# Fitting a helical minibinder to a Rufibacter DUF304 protein

The surface covered by the binder spans several helices of the target, rich in aromatic and aliphatic side chains, and continues onto loops and strands where charged, polar and nonpolar residues mix. The target is a DUF304 domain-containing protein from Rufibacter, possibly represented here by a single domain. The binder has 72 residues and three helices.

Target sequence: MLHYKTDLRALKKKELKNLWFFVPFYGLLPAIDFLFKTDLVWDSYYFVVGALSLASLVDLYSKRRLHQLVFDTQRAEIIIETNTFENLLKRQTLPFRETNLQVSRPVTIFQLKETPLTLTFYHRRKEVLKINNHKDGLPPETLEEIREKVLAYCSPNLAN

Starting binder sequence: DLAIDAYRAGARHLLEMLEDAKDDPKKRIVVAIHIIPLLIQMVYQAQRNGDDSPETEELLIRMIDAIEEVFS

Structure prediction before any mutation:
């Protein structure tokens, strides 16, 4: 039985810290608008900023993140536990033989750094879980290991 | 997905404002400065959500091109 856990408390702190990085930009924009007399504040710009800020906060607290992933070799099942930052734990179970994995790397048009894998789990063609380094706090090597374990336990059935 | 829809809407709005400011260099600079933090956030969210959609990629390219044009 293999266990992969995340530290959601540390992840919450990291994500809140990242949001504070952008606060000075949103505080400086009205000042720049006023100094240059461009009237962006009066044209609807703050409606856009307000909508973006609200969407970011809703996304931060409502998005489901991996809490625990378990490979139960005795029952031939994957046990998935997800949680939100508001502590809404959810558990589901995927049989090995009915689990498909899609591996991808997201948008990299800037090529700033190689993006770690994104793993998408499917059950009967329906997406059940999407995990990666940025959303779930999983190290790149852990994502590679999970990929290999899924291929090892689920691939003989998929290849046939 | 509320957040990515909001970012896309915001990106389109700021790009439209930049086009409407075609003959005002000061306003073009200010709008482009407002695009920079949105661009950074959209790249972060695309990486975080594993988003490789053509719509997001197109908007990112348009924002980069707009910033380059204004500050070239």
């Amino acid at each position: 039985m293999l266990h992969y856990k995340t530290d959601l408390r540390a992840l919450k702190k990291k994500e809140l810290k990242n949001l504070w990085f952008f606060v000075p930009f949103y505080g400086l924009l009205p000042a720049i608008d006023f100094l240059f007399k461009t009237d962006l504040v009066w044209d609807s710009y703050y409606f856009v900023v307000g909508a973006l800020s609200l969407a970011s906060l809703v996304d931060l607290y409502s998005k489901r993140r991996l809490h625990q992933l378990v490979f139960d070799t005795q029952r031939a099942e994957i046990i998935i536990e997800t949680n939100t930052f508001e502590n809404l734990l959810k558990r589901q179970t995927l049989p090995f033989r009915e689990t498909n994995l899609q591996v991808s790397r997201p948008v990299t048009i800037f090529q700033l750094k190689e993006t770690p894998l994104t793993l998408t789990f499917y059950h009967r063609r329906k997406e059940v879980l999407k995990i990666n380094n940025h959303k779930d706090g999983l190290p790149p090597e852990t994502l590679e290991e999970i990929r290999e374990k899924v291929l090892a336990y689920c691939s003989p059935n998929l290849a046939n | 997905d509320l957040a990515i829809d909001a970012y896309r809407a915001g990106a389109r709005h700021l790009l439209e404002m930049l086009e409407d400011a075609k003959d005002d260099p000061k306003k073009r600079i200010v709008v482009a400065i407002h695009i920079i933090p949105l661009l950074i956030q959209m790249v972060y969210q695309a990486q975080r959500n594993g988003d490789d959609s053509p719509e997001t990629e197109e908007l990112l390219i348009r924002m980069i091109d707009a910033i380059e044009e204004v500050f070239s």

All structures and effects on binding described here are computed, not measured. Each candidate adds substitutions to the running best, initially the starting design, and is compared with it. Substitutions always refer to the binder.

## Positions across the three helices

Once Y7Q, Q41F and Q47W are introduced, the predicted interaction with the target persists essentially unaltered. Helix 1 gives up an aromatic ring, while helix 2 trades amides for rings. Neither this candidate nor the starting design can be placed reliably on the target, so contacts offer no explanation. The starting design remains the running best.

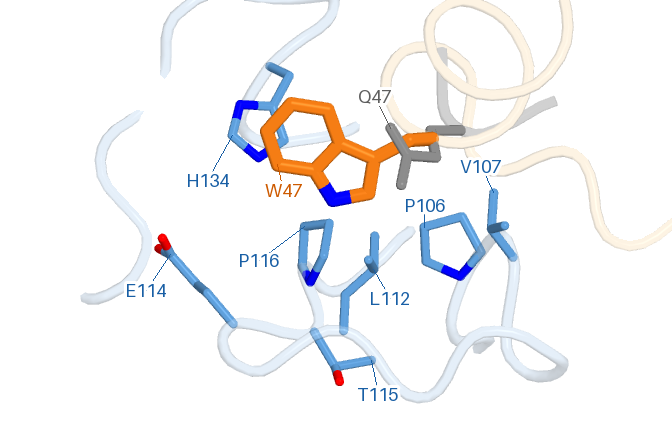
Q47W near target Pro106, Val107 and His134, with the old side chain in gray, the new one in orange and target residues in blue. The close-ups each come from a single predicted structure, whose polar contacts are dashed; the text goes by what most predictions agree on, which may be fewer bonds.

Predicted binding under L14F and L60M is improved. The binder now adopts a defined position, with Phe14 in helix 1 grazing target Val48 and Met60 in helix 3 resting against target Ile109. Flexible, nonpolar methionine suits a branched hydrocarbon neighbor, although either substitution could account for the gain. Both are carried forward.

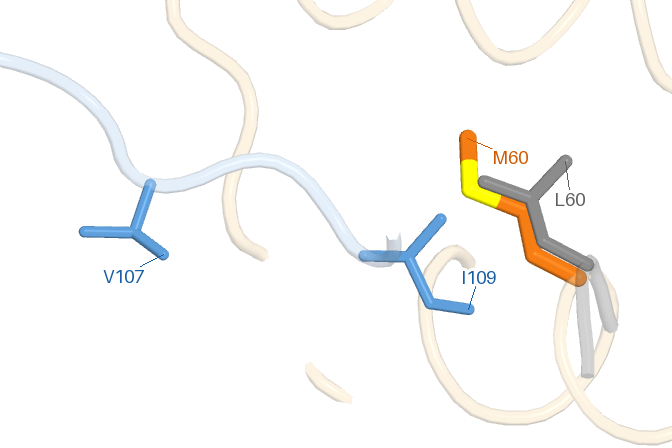
L60M with target Val107 and Ile109.

For A3V, G10A and I33W, the direction of predicted binding is upward. Binder Val3 lies against target Asp59, as alanine did. Binder Ala10 adds a light touch on target Leu52 to that on Val48, and Trp33 brushes target Leu28 where isoleucine brushed Leu29. Elsewhere, binder Gln47 gains packing on target Pro106 and a backbone hydrogen bond to target Asn132. Replacing glycine may also steady helix 1, but the contributions cannot be separated. All three substitutions join the running best.

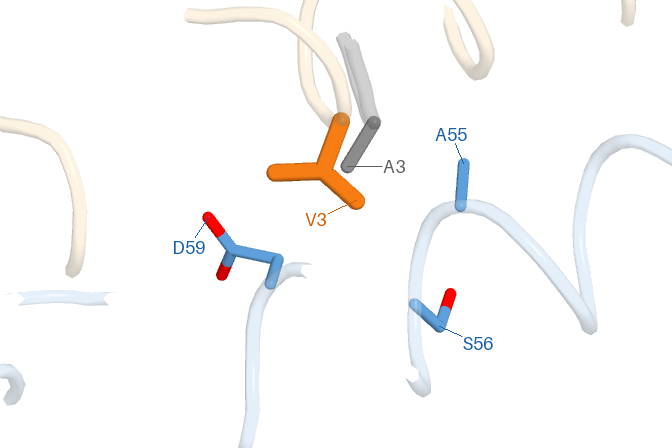
A3V with target Ala55, Ser56 and Asp59.

## The end of helix 2 and the adjoining loop

Taken together, A10Q, K27M and Q47N appear to disfavor predicted binding strongly. In the running best, Ala10 sits lightly against target Val48 and Leu52, Lys27 grazes target Leu40, and Gln47 hydrogen-bonds to target His134. Glutamine may be too bulky and polar at position 10, and asparagine too short at 47, but the candidate has no reliable placement in which to check either idea. It is set aside.

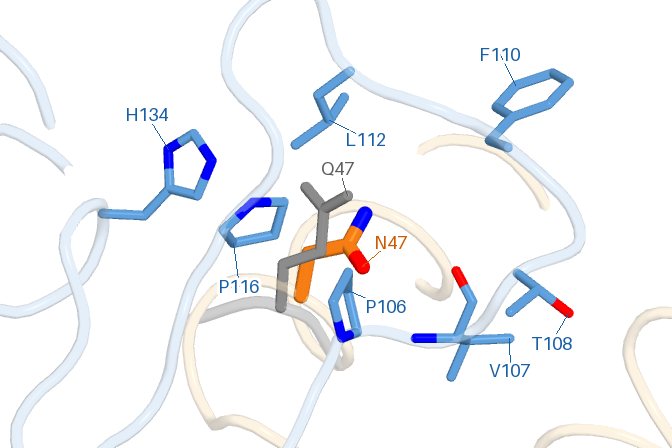
Q47N with nearby target residues, including Pro106, Val107 and His134.

Once K27N, V43G and D51Y are introduced, the design is predicted to become a much weaker binder. Binder Asn27 has no stable contact, and Gly43 keeps only a trace of valine's packing on target Phe110. Binder Tyr51 lacks the backbone-to-backbone hydrogen bond that Asp51 makes with target Val107. Since that bond involves no side-chain atoms, its loss suggests a shift in the binder's loop. The running best stands.

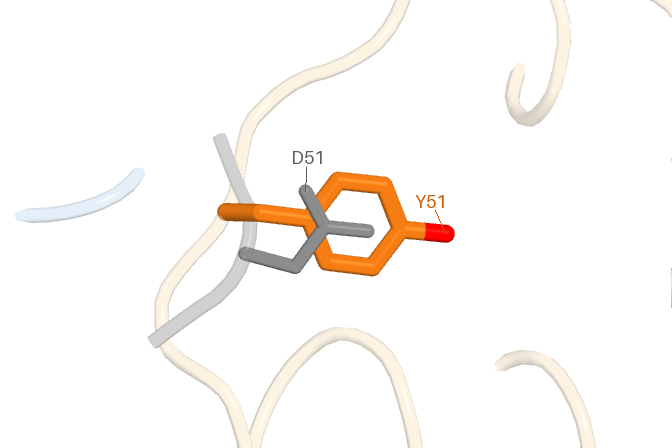
D51Y, with no target residue close enough to be drawn.

With A46G, S53Y and I61M in place, the modelled interaction weakens sharply. Binder Met61 packs more fully on target Ile109 than isoleucine did, but Gly46 and Tyr53 lose their predecessors' light contacts around target Val107. Binder Tyr44 also leaves target Asn18, and binder Gln47 leaves target Pro106. Glycine may loosen the end of helix 2, outweighing any benefit in helix 3. None of these substitutions is kept.

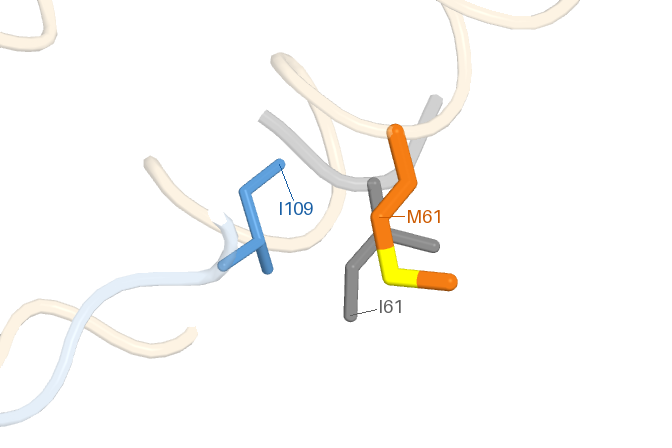
I61M with target Ile109.

Predicted binding under Q47W and R48L is greatly impaired. Binder Trp47 extends its packing to target Leu112 and Pro116 but gives up glutamine's hydrogen bond to target His134. Binder Leu48 still meets target His134 and Lys135, yet cannot reproduce arginine's salt bridges with target Glu15 and Asp59, and the backbone bond from this position to target Asn132 disappears. Lost charge pairing is a plausible cause, though R48L is not tested alone. The running best is unchanged.

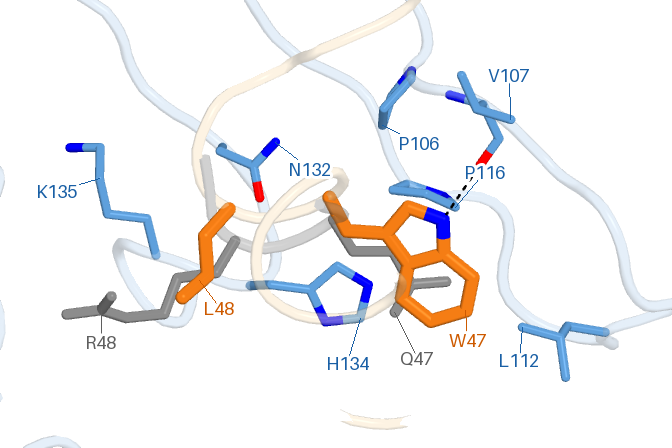
Q47W and R48L with target residues including Pro106, Asn132, His134 and Lys135.

## Helix 1 and the edges of the interface

For A10S, L39F and S53M, predicted binding moves downward. Binder Ser10 presses on target Leu52, setting a polar side chain against a hydrocarbon that cannot hydrogen-bond to it. Binder Phe39 retains leucine's packing on target Phe110, while Met53 loses serine's slight contact with target Val107. Binder Phe14 also shifts from target Tyr45 toward Val48. The polar mismatch may contribute to the decline, and the candidate is dropped.

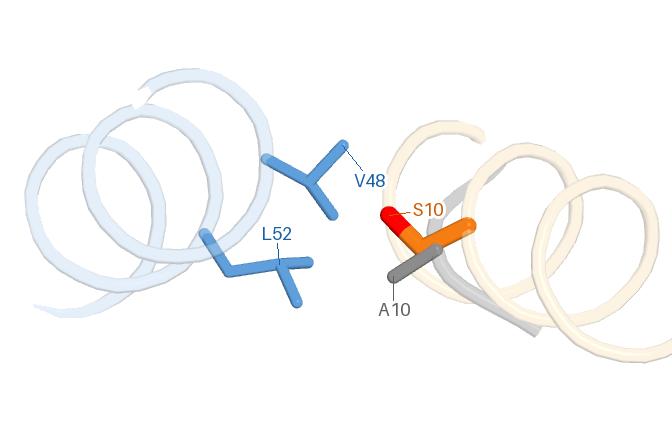
A10S with target Val48 and Leu52.

Taken as a pair, M17Y and G50H appear roughly neutral for predicted binding. Binder Tyr17 keeps methionine's packing on target Trp42, reaches target Leu40 and hydrogen-bonds to target Trp42 and Ser44. Binder His50 turns glycine's glancing contacts into packing on target Ser104, Pro106 and Thr118, with a hydrogen bond to the threonine. Meanwhile, binder His13, Phe14 and Val31 lose interactions with target Trp42, perhaps offsetting these gains. A better-connected side chain need not make a better interface, and neither substitution is retained.

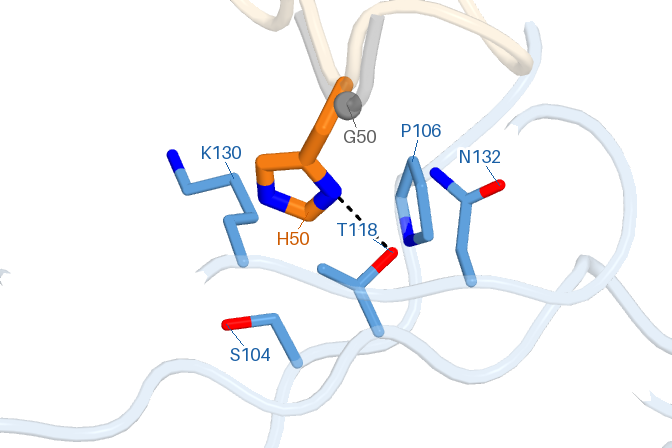
G50H with target Ser104, Pro106, Thr118, Lys130 and Asn132.

Once D1R, A6E and D51G are introduced, the design is expected to bind more weakly. Binder Arg1 loses aspartate's slight contact with target Lys63, consistent with repulsion between positive charges. Binder Glu6 places a charge against nonpolar target Ala55, which alanine only brushed. Glycine at binder position 51, like tyrosine before it, lacks the backbone bond to target Val107. Any of these could carry a cost, and the running best stays.

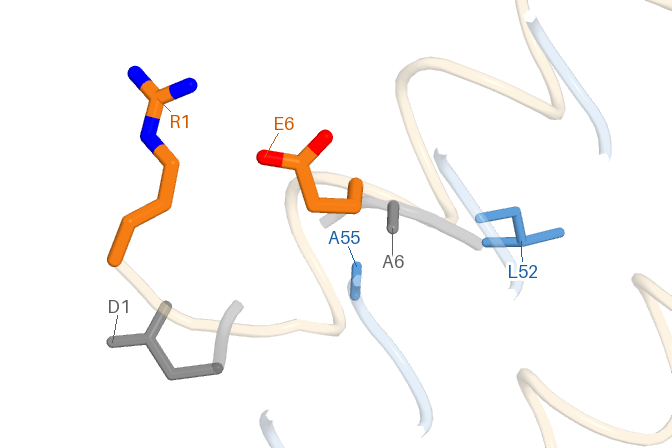
A6E and D1R, shown with target Leu52 and Ala55.

With D1R and A6G introduced, the predicted interaction weakens greatly. The binder no longer has a dependable position on the target, so new contacts cannot be assigned. Binder Asp51 is untouched here, showing that changes near the amino terminus are enough to disrupt the model. Glycine may fray helix 1 where Ala6 met target Leu52 and Ala55, but its effect is entangled with that of D1R. Both are discarded.

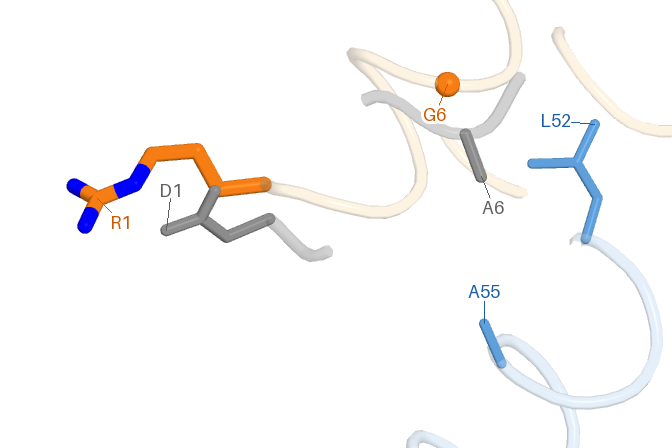
A6G and D1R, shown with target Leu52 and Ala55.

## The target's aromatic face and neighboring charges

Predicted binding under V30I and Q41R is impaired. Binder Ile30 keeps valine's contact with target Leu40 but not with Leu29. Binder Arg41 still packs against target Phe22 and adds a hydrogen bond to target Asn18. That gain may be outweighed by losses elsewhere, as binder His13 gives up its bond to target Trp42 and binder Gln47 leaves target Pro106. The candidate is not adopted.

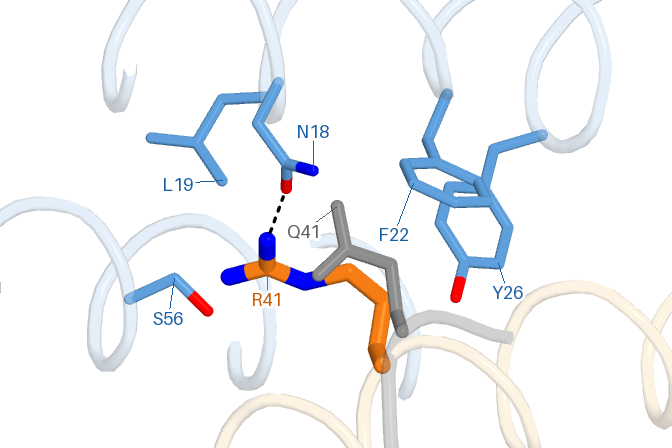
Q41R with target residues including Asn18, Phe22 and Tyr26.

For F14K and A46V, the predicted direction of binding is downward. Binder Lys14 exchanges phenylalanine's packing on target Trp42 and Tyr45 for a hydrogen bond to target Ser44, while neighboring His13 loses its interactions with target Trp42, Ser44 and Val48. Binder Val46 meets target Val107 more fully than alanine did. A charged chain is probably a poor replacement for a ring on this aromatic surface. The running best is retained.

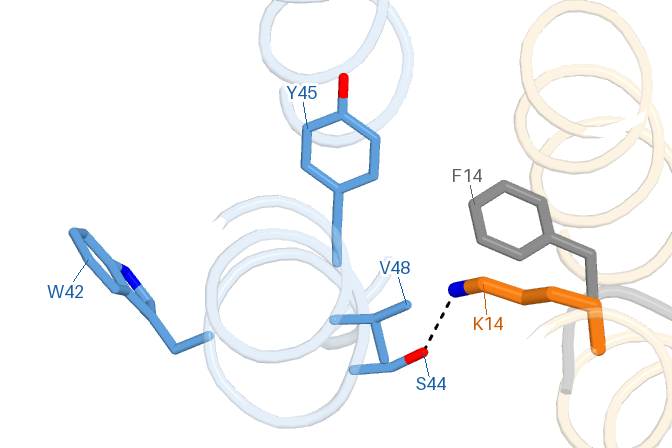
F14K with target Trp42, Ser44, Tyr45 and Val48.

Taken together, H13Y, P37L and Q47E appear to favor binding in the model. Binder Tyr13 replaces histidine's hydrogen bonds to target Trp42 and Ser44 with one to the backbone of target Tyr45, and its ring covers target Ser44, Tyr45 and Val48. Binder Leu37 packs against target Pro24, Phe25 and Leu29, where proline met target Phe22 and Phe25. Leucine also restores a backbone amide hydrogen, which may regularize helix 2.

Binder Glu47, similar in shape to glutamine, preserves the contacts with target Pro106, Asn132 and His134. Elsewhere, binder Tyr7 gains packing on target Phe21, and binder Asp1 pairs with target Lys63 while approaching the like-charged target Asp59. Better nonpolar fit is a reasonable explanation, though no single substitution can be credited. All three are carried forward.

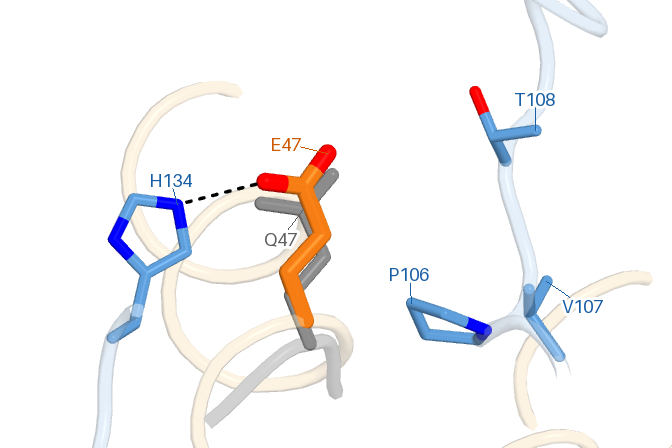
Q47E with target Pro106, Val107, Thr108 and His134.

Once F14L, W33Q and R48Y are introduced, the design is predicted to become a far weaker binder. In the running best, Phe14 lies against target Phe25 and Tyr45, Trp33 grazes target Leu29, and Arg48 pairs with target Glu15 and Asp59. The candidate cannot be positioned with confidence, so its contacts are unknown. The decline agrees with earlier candidates that remove Phe14 or Arg48, without showing which loss matters more. The substitutions are not kept.

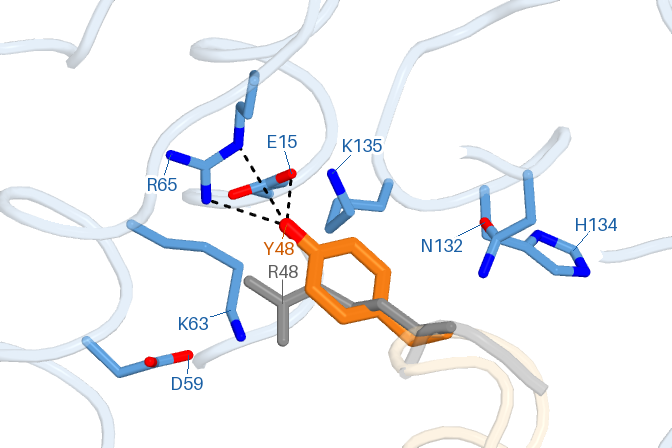
R48Y with target residues including Glu15, Asp59, Lys63 and His134.

With A6I and H34L in place, the computed interaction weakens markedly. Binder Ile6 packs on target Leu52 and Ala55, which alanine only brushed, but binder Leu2 leaves target Ala55 and binder Tyr7 leaves target Phe21. The added bulk may displace helix 1. Binder Leu34 meets target Tyr26, Trp42 and Tyr45, losing histidine's packing on target Phe25, Leu29 and Leu40 and its hydrogen bond to target Tyr45. Greater hydrophobicity apparently does not replace this particular fit, and the running best stands.

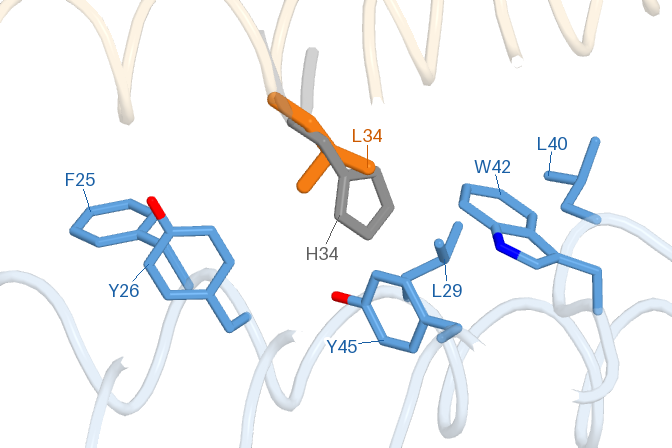
H34L with target Phe25, Tyr26, Leu29, Leu40, Trp42 and Tyr45.

## The whole interface

The best design overall carries A3V, G10A, H13Y, L14F, I33W, P37L, Q47E and L60M. It is predicted to bind far better than the starting design, and its interface is modelled with confidence.

Final binder sequence: DLVIDAYRAAARYFLEMLEDAKDDPKKRIVVAWHIILLLIQMVYQAERNGDDSPETEELMIRMIDAIEEVFS

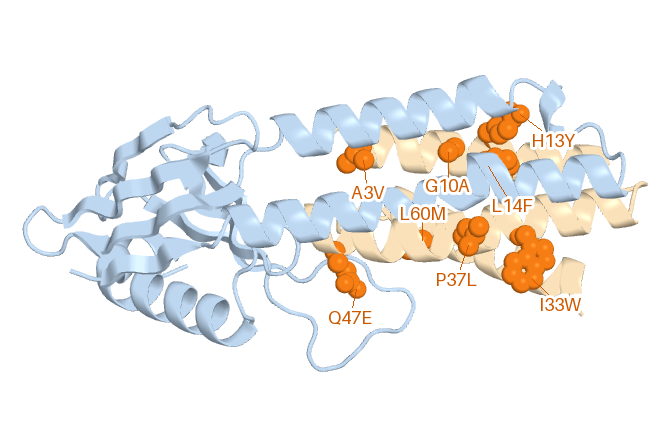
The final complex, with the target in pale blue, the binder in pale orange and side chains that differ from the start as orange spheres.

On the target's helical face, around Phe21, Phe25, Leu29, Tyr45 and Val48, the predictions favor a binder with aromatic rings at positions 7, 13 and 14, leucine at 37, and a histidine at 34 that both packs and hydrogen-bonds. Alanine is favored at binder positions 6 and 10, where helix 1 passes target Leu52.

Toward the target's charged patch and loops, the favored arrangement has binder Arg48 pairing with target Glu15 and Asp59, and glutamate or glutamine at 47 bonding to target His134. The backbone of binder Asp51 meets that of target Val107, while nonpolar binder Met60 and Ile64 cover target Ile109.

The predictions disfavor candidates that put glycine into the helices, add bulk or polarity at binder positions 6 or 10, or replace binder Phe14, His34, Arg48 or Asp51. Because every candidate combines substitutions, each of these preferences remains an inference about the individual position.